# Side-chain changes in a minibinder against a DUF6228 family protein

The binder covers a surface of the DUF6228 family protein from Crossiella equi that comprises two exposed strand edges, the hydrophobic side chains between them and a neighbouring loop rich in proline and acidic residues. All structures and binding outcomes described here are computational predictions, and none has been measured.

Target sequence: MTELTVRCTHAPRRHLTLSERELDDMTLRFCVDVRDDELDVHVHAVEFQPWDIDGLPGLVDGLLADFTGWTGERRWQGEHLDLAATFHSGGHIRLKWTVRPTPPYEDAWELSLFTWVEAGEGLRQLAGDVRAFFDRRR

Starting binder, 76 residues: PPRVRVSRSAAGNPRLDVEAPDLEARLVATPDPRYPGDARVRVGNITYRVEPDPDGNPPSELLIYDGDELRERLTP

Backbone model:
């Protein structure tokens, strides 16, 4: 899969897209786009090293395994992308995405965004899509 | 509506801060010698872009467009 789109159930026009996927040797590169009402953000060249590629899929698979809920924040932090998840009443999961440059420098850019996904089918779809995007064999 | 502020960092580089409900972005026109990233933010009709120099010359610039029309070019 060369593109991953994460839509927000609480703000239907908001979505986060990972695109322009390039796997070179053992390094994964992609672009990040955020779209919302009257706001677009595009960031070029987010880069994952081999030791980070399985981290995000691993976090999301763990959330899916714990679909009845959890207390507090579940988090994975890579060098260039963070994901944090909190479980809310009614099976609503709030995701915080944070994107940083490679490598991070003093006075560097940063992008933070919240999206919502529902436990169950929504989370299952997200887990599948994340696994496909970060699959090192493709 | 998103709030947008243009300023300069302590090093004098053009800086853009964007704040909206559930979204925060900060872009700085700072050269990245290994991965000079480009980034853009569009708010309504105004586009803010940070691009590295295609000829490899630092510094990066903050470009401000109204629609397709370049209105400002900020350099370090």
């Amino acid at each position: 899969m060369t593109e991953l789109t994460v839509r927000c159930t609480h703000a239907p026009r908001r979505h986060l897209t990972l695109s322009e996927r390039e796997l070179d040797d053992m390094t994964l590169r992609f672009c990040v786009d955020v779209r919302d009402d009257e706001l677009d953000v595009h960031v070029h060249a987010v880069e994952f090293q081999p030791w980070d590629i399985d981290g995000l899929p691993g976090l999301v698979d763990g959330l899916l395994a714990d679909f009845t809920g959890w207390t507090g924040e579940r988090r994975w932090q890579g060098e260039h992308l963070d994901l944090a998840a909190t479980f809310h009443s009614g099976g609503h999961i709030r995701l915080k995405w944070t994107v940083r440059p490679t490598p991070p420098y003093e006075d560097a850019w940063e992008l933070s965004l919240f999206t919502w996904v529902e436990a169950g089918e929504g989370l299952r779809q997200l887990a599948g899509d994340v696994r496909a995007f970060f699959d090192r064999r493709r | 509506p998103p709030r947008v502020r243009v300023s300069r960092s302590a090093a004098g580089n053009p800086r853009l801060d964007v704040e909206a409900p559930d979204l925060e972005a900060r872009l700085v026109a700072t050269p990245d010698p290994r991965y000079p990233g480009d980034a853009r933010v569009r708010v309504g009709n105004i586009t803010y872009r940070v691009e590295p120099d295609p000829d490899g010359n630092p510094p990066s610039e903050l470009l401000i467009y109204d629609g397709d029309e370049l209105r400002e070019r900020l350099t370090p």

Binder strand 3 and the loop before it pair with the backbone of target E110 to F114, while strand 4 and its flanking loops pair with target E38 to H44. Each mutant is compared with the parent sequence, meaning the best design up to that point.

## D22L/L27D/V41K

D22L/L27D/V41K is predicted to impair binding severely. In the parent sequence, binder D22 forms salt bridges with target R14 and R94, binder L27 grazes target W109, and binder V41 rests against target V41. The mutant cannot be placed reliably, so its contacts are unknown. Charges introduced beside hydrophobic target residues may be responsible, but no change is isolated.

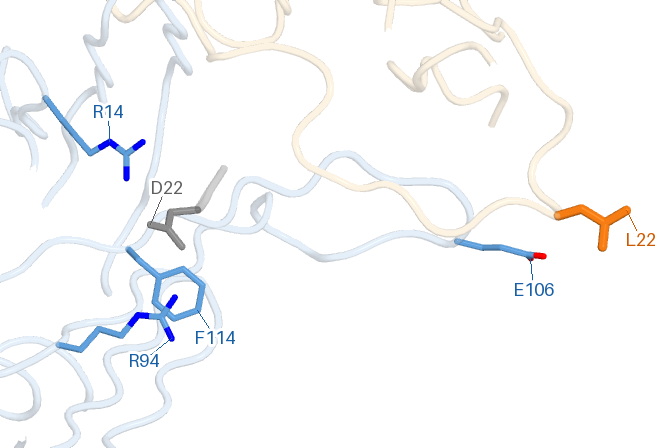
D22L is overlaid on the parent pose near target R14, R94 and F114, with the old side chain gray, the new one orange and target residues blue. These views use one predicted model apiece and draw its polar contacts as dashes; the text counts only contacts that most of the models share.

## P2E

Predicted affinity falls with P2E. Binder P2 lies against target L39, whereas the glutamate finds no lasting partner. Binder V18 and L27 gain contact with target L39 and W109, respectively, but apparently do not make up for exchanging a nonpolar ring for a charge.

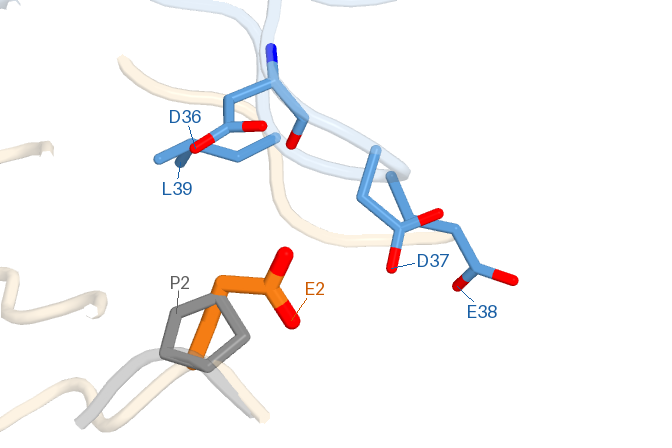
P2E is shown with target D36, D37, E38 and L39.

## R40A

R40A leaves predicted affinity essentially unchanged. Alanine gives up the arginine's packing against target H42 but keeps the backbone hydrogen bond to it, suggesting that this strand 4 position contributes mainly through its main chain. The parent sequence is retained.

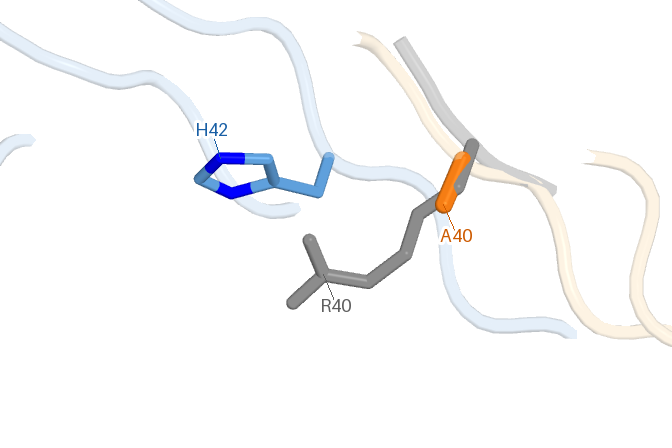
R40A is shown beside target H42.

## S9H/P21W/L23N

S9H/P21W/L23N is expected to reduce affinity sharply. Binder S9 originally hydrogen-bonds to target D107, binder P21 has no persistent contact, and binder L23 nestles among target V34, L39, L111 and L113. No dependable pose emerges for the mutant. A polar amide in that hydrophobic cluster is a plausible cause, although the other changes may contribute.

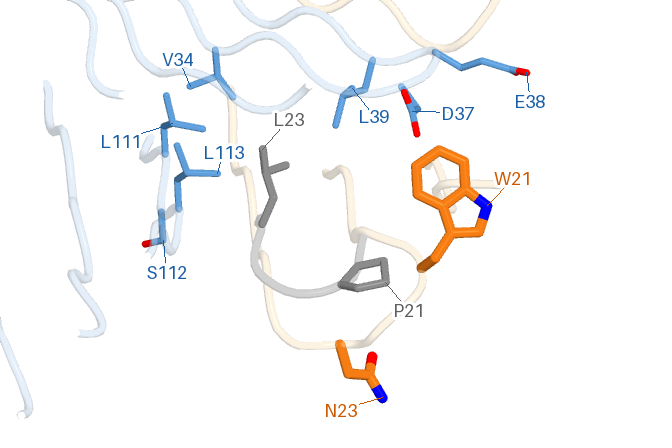
L23N and P21W are overlaid on the parent pose near target V34, L39, L111 and L113.

## P2M/D22Y/V41N

The P2M/D22Y/V41N mutant is predicted to bind much more weakly. Binder M2 and N41 lose their predecessors' contacts with target L39 and V41. Binder Y22 still touches target R14 and bonds to the backbone of target F114, but forms no salt bridges. The binder shifts, separating its L23 from target V34 and L113 and breaking its D38 backbone bond to target H44. Lost hydrophobic packing probably contributes, despite new contacts along strand 3.

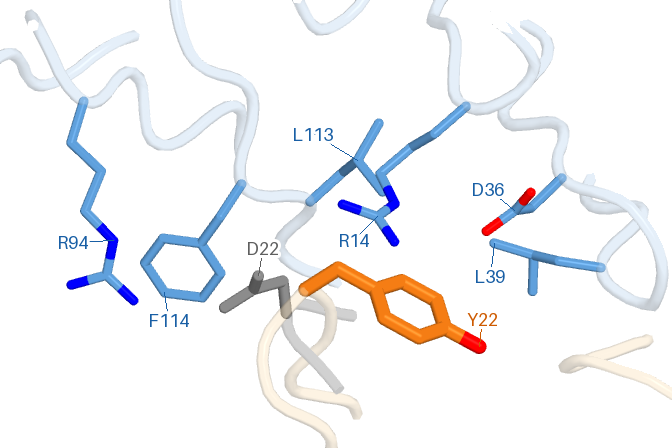
D22Y is shown with target R14, R94, L113 and F114.

## V28R

V28R has no appreciable effect on predicted binding. Arginine preserves the valine's packing against target D107 and adds a salt bridge, and binder R15 also pairs with that aspartate. The cost of drawing these charges out of water may offset their attraction. The change is not kept.

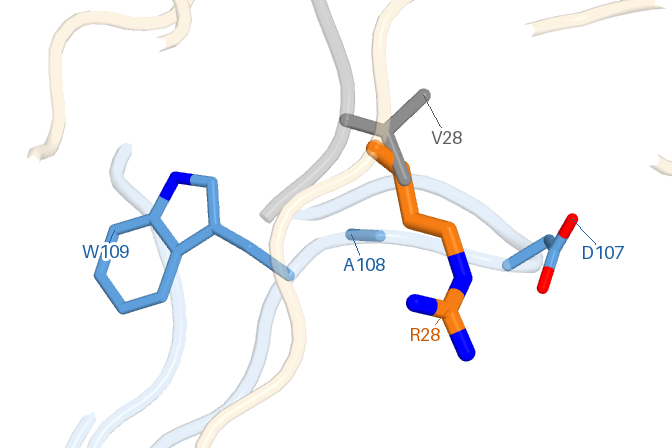
V28R is shown with target D107, A108 and W109.

## Y35L

Y35L is predicted to improve binding. In this binder loop, tyrosine lies against target T102, whereas leucine meets target W109, and neighbouring binder R34 gains contact with target Y105. The tryptophan ring plausibly offers a better hydrophobic partner than the small, polar threonine. This mutant becomes the parent sequence.

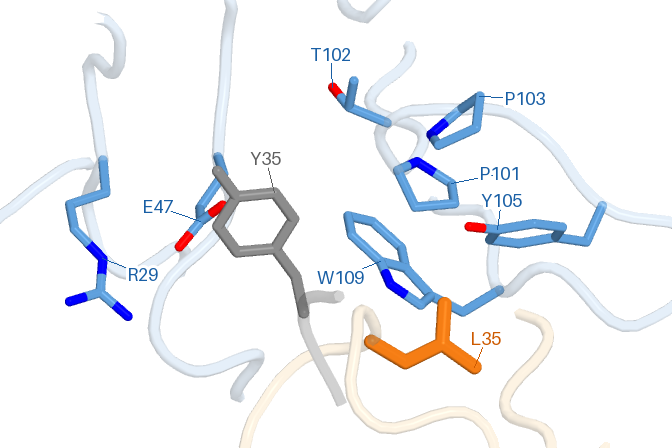
Y35L is shown with target P101, T102, P103, Y105 and W109.

## V18I/V28R/G44H

Predicted affinity falls steeply with V18I/V28R/G44H. Binder I18 loses a marginal contact with target L39, binder R28 forms a salt bridge with target D107, and binder H44 retains the backbone bond to target E38. Elsewhere, binder S9 and N13 lose their hydrogen bonds to target D107. Since V28R alone is neutral in the earlier background, the other changes or the combination are the likelier cause.

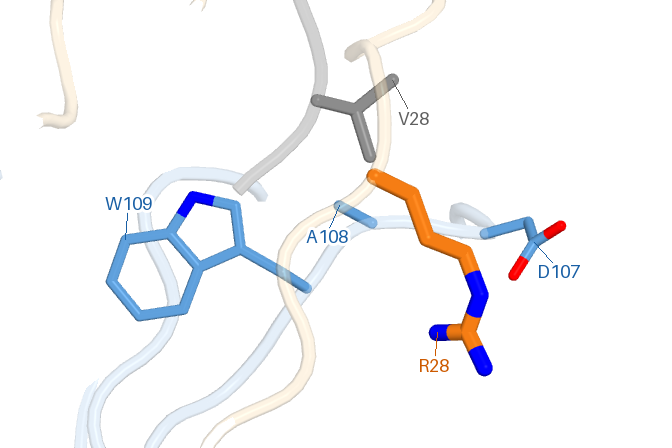
The V28R change of this mutant is shown near target D107, A108 and W109.

## D22R/V28I/D32N

D22R/V28I/D32N is expected to reduce affinity greatly. Binder R22 puts a positive charge beside target R14, replacing a salt bridge, and the backbone bond to target F114 disappears. Binder I28 still lies against target D107, while binder N32 trades packing on target Y105 for a faint contact with T102. Repulsion and lost strand pairing are a reasonable explanation, though D22R is not tested alone.

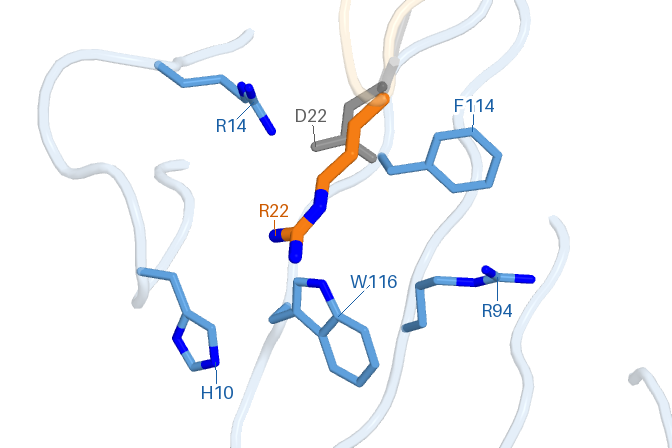
D22R is shown with target H10, R14, R94 and F114.

## E24N

With E24N, predicted affinity holds steady. Both residues make the same backbone hydrogen bond from strand 3 to target S112, so the side chain's charge seems unimportant. The parent sequence stands.

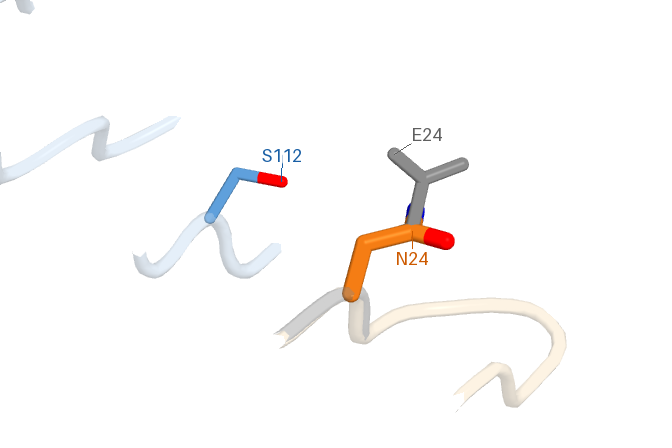
E24N is shown beside target S112.

## R26K/R40L/V43H

R26K/R40L/V43H is predicted to impair binding strongly. Binder K26 and L40 keep their backbone pairing, but lack the arginines' hydrogen bond to the target A108 backbone and packing against target H42, respectively. Binder H43 presses on target E38 and L39, which valine only brushes, and binder L23 loses target L111. Given that R40A is tolerated, the lost hydrogen bond or the bulkier, more polar histidine is more suspect.

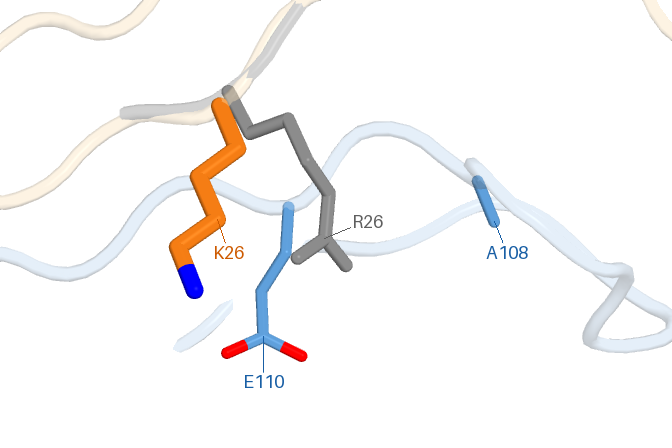
R26K is shown with target A108 and E110.

## G37L

G37L is expected to enhance affinity. Glycine only skims target H44, whereas leucine reaches target W109, probably covering nonpolar surface that glycine cannot. Binder L35 also gains contact with target A108, while binder D32 leaves target Y105. G37L joins Y35L in the parent sequence.

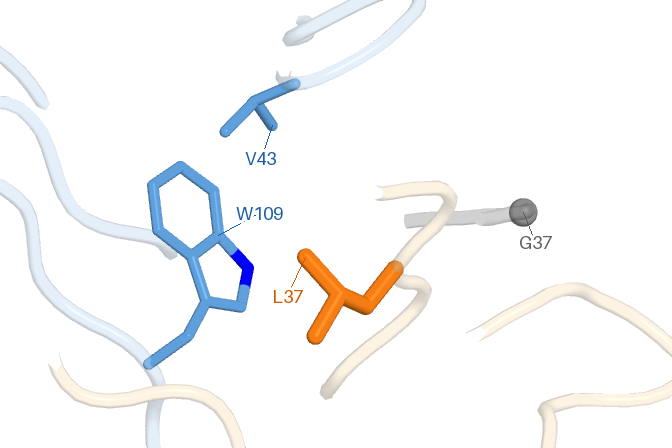
G37L is shown near target V43 and W109, with the earlier binder overlaid on the new pose.

## E24L/R40Q/G44R

The E24L/R40Q/G44R mutant is predicted to bind about as tightly as the parent sequence. The backbone bonds to target S112, H42 and E38 all persist. Binder Q40 loses packing against target H42, and binder R44 adds packing and a salt bridge with target E38. These effects may be small or may cancel, and the changes are not adopted.

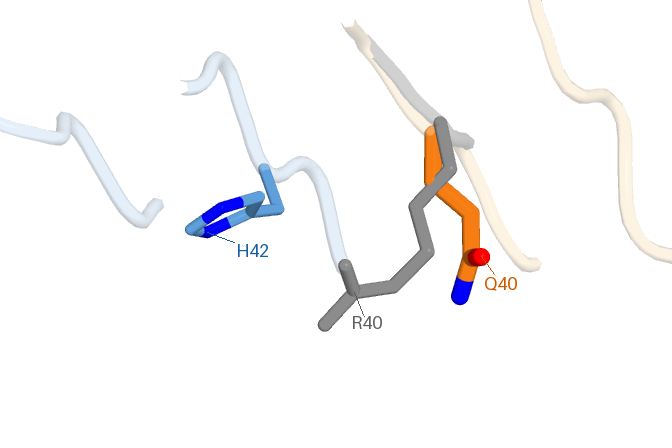
R40Q is shown beside target H42.

## S9D/D22N/L35H

S9D/D22N/L35H makes little difference to predicted affinity. Binder D9 loses the hydrogen bond to target D107. Binder N22 gives up the salt bridge to target R14 but retains its packing and the backbone bond to target F114. Binder L35, which now lies against target P101, Y105 and A108, becomes a histidine that keeps only Y105. The contacts do not explain why these losses are tolerated. The parent sequence is retained.

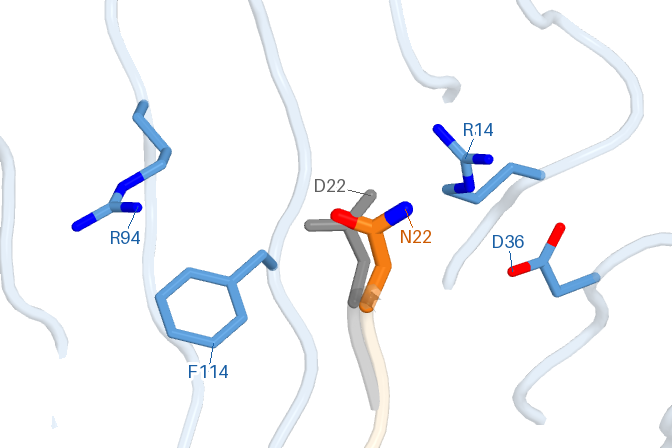
D22N is shown with target R14, D36, R94 and F114.

## R34D

Predicted binding is much the same after R34D. Binder R34 leans on target Y105, while aspartate makes only a glancing contact with target T102. Neither the packing nor the positive charge appears essential, and the change is not carried forward.

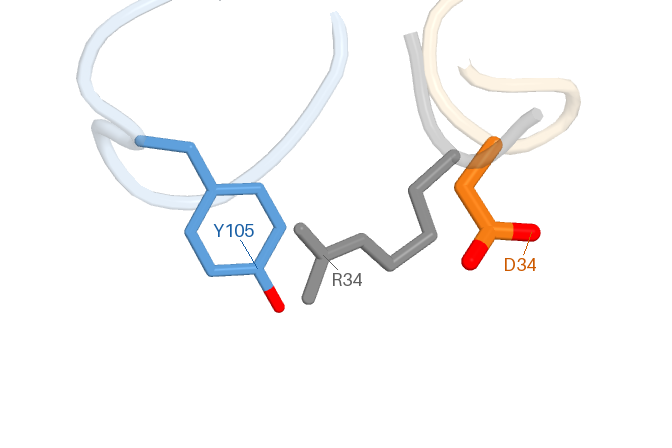
R34D is shown beside target Y105.

## A11R

A11R is expected to leave affinity about level. Binder A11 scarcely reaches target E106 and D107, whereas arginine lies against E106 and forms a salt bridge. As with V28R, an added ion pair with this acidic loop brings no evident benefit, and the parent sequence stays.

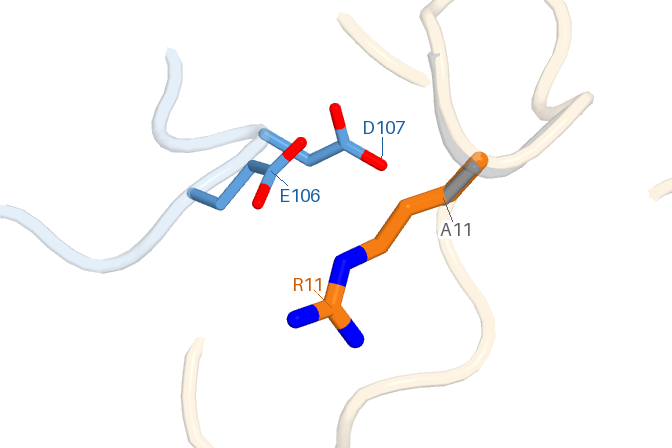
A11R is shown with target E106 and D107.

## A25Y

The A25Y mutant is predicted to bind more weakly. Tyrosine packs against target L111, which alanine hardly reaches, but the binder shifts. Binder P2 moves from target L39 to E38, binder L35 meets target V43 and H80, and binder D22 loses its packing and salt bridge with target R14. The rigid ring may be too large to fit this strand 3 site without displacing its neighbours.

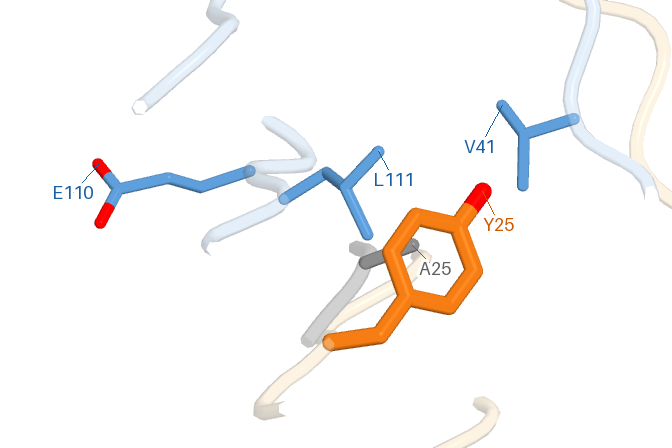
A25Y is shown with target V41, E110 and L111.

## D22G/A25L/L35Y

Predicted affinity rises with D22G/A25L/L35Y. Binder G22 loses the salt bridge to target R14, but its backbone and that of binder P21 now hydrogen-bond to this arginine, and pairing with target F114 persists. Binder L25 reaches target V41 and L111, although binder L23 loses the latter. Leucine may fit position 25 more readily than tyrosine.

The restored binder Y35 keeps leucine's contacts with target P101, Y105 and A108, and adds packing against target P103 and a hydrogen bond to its backbone. With binder L37 now covering target W109, leucine may no longer be needed at position 35. No single change can be credited, and all three are kept.

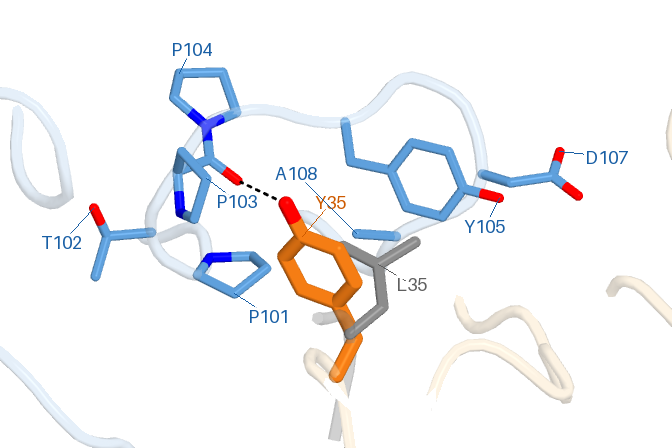
L35Y is shown with target P101, P103, Y105 and A108.

## D22G/A25L/G37L relative to the starting binder

The best design overall carries D22G/A25L/G37L, with position 35 back to tyrosine. It has a confidently modelled interface and is predicted to bind far more tightly than the starting binder.

Final sequence: PPRVRVSRSAAGNPRLDVEAPGLELRLVATPDPRYPLDARVRVGNITYRVEPDPDGNPPSELLIYDGDELRERLTP

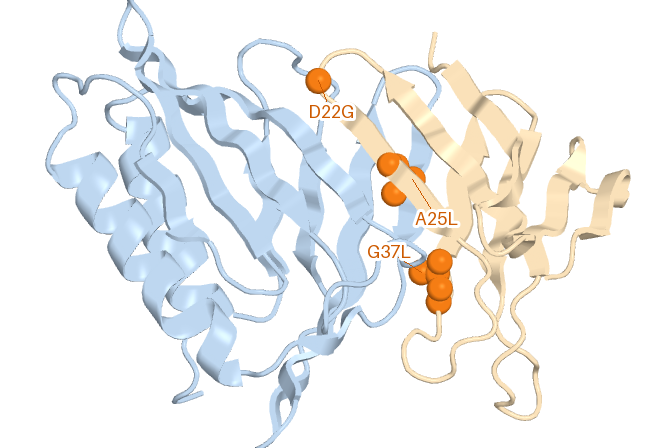
The final complex is shown with the target pale blue, the binder pale orange and the D22G/A25L/G37L changes as orange spheres.

The predictions favor a binder that pairs with both target strand edges and places aliphatic side chains between them. Binder positions 22, 24 and 26 bond to one edge, and 38, 40, 42 and 44 to the other, with 24 and 40 accepting varied side chains. Binder P2, L23, L25 and V41 cover target V34, L39, V41, L111 and L113. The clearest individual gains come from bringing a leucine onto target W109, ultimately from position 37, while binder Y35 lies along the proline-rich loop. Binder R26 retains its hydrogen bond to target A108, and binder R42 its salt bridge with target D40. Position 22 accommodates glycine, aspartate or asparagine, so it needs no negative charge.

The predictions disfavor glutamate at binder position 2 and tyrosine at 25. Combined changes also argue, less certainly, against polar or charged residues at binder positions 23 and 41 and against a positive charge facing target R14. Extra salt bridges to target E38, E106 or D107 bring no predicted gain, whereas nonpolar contacts that preserve the strand pairing appear more productive.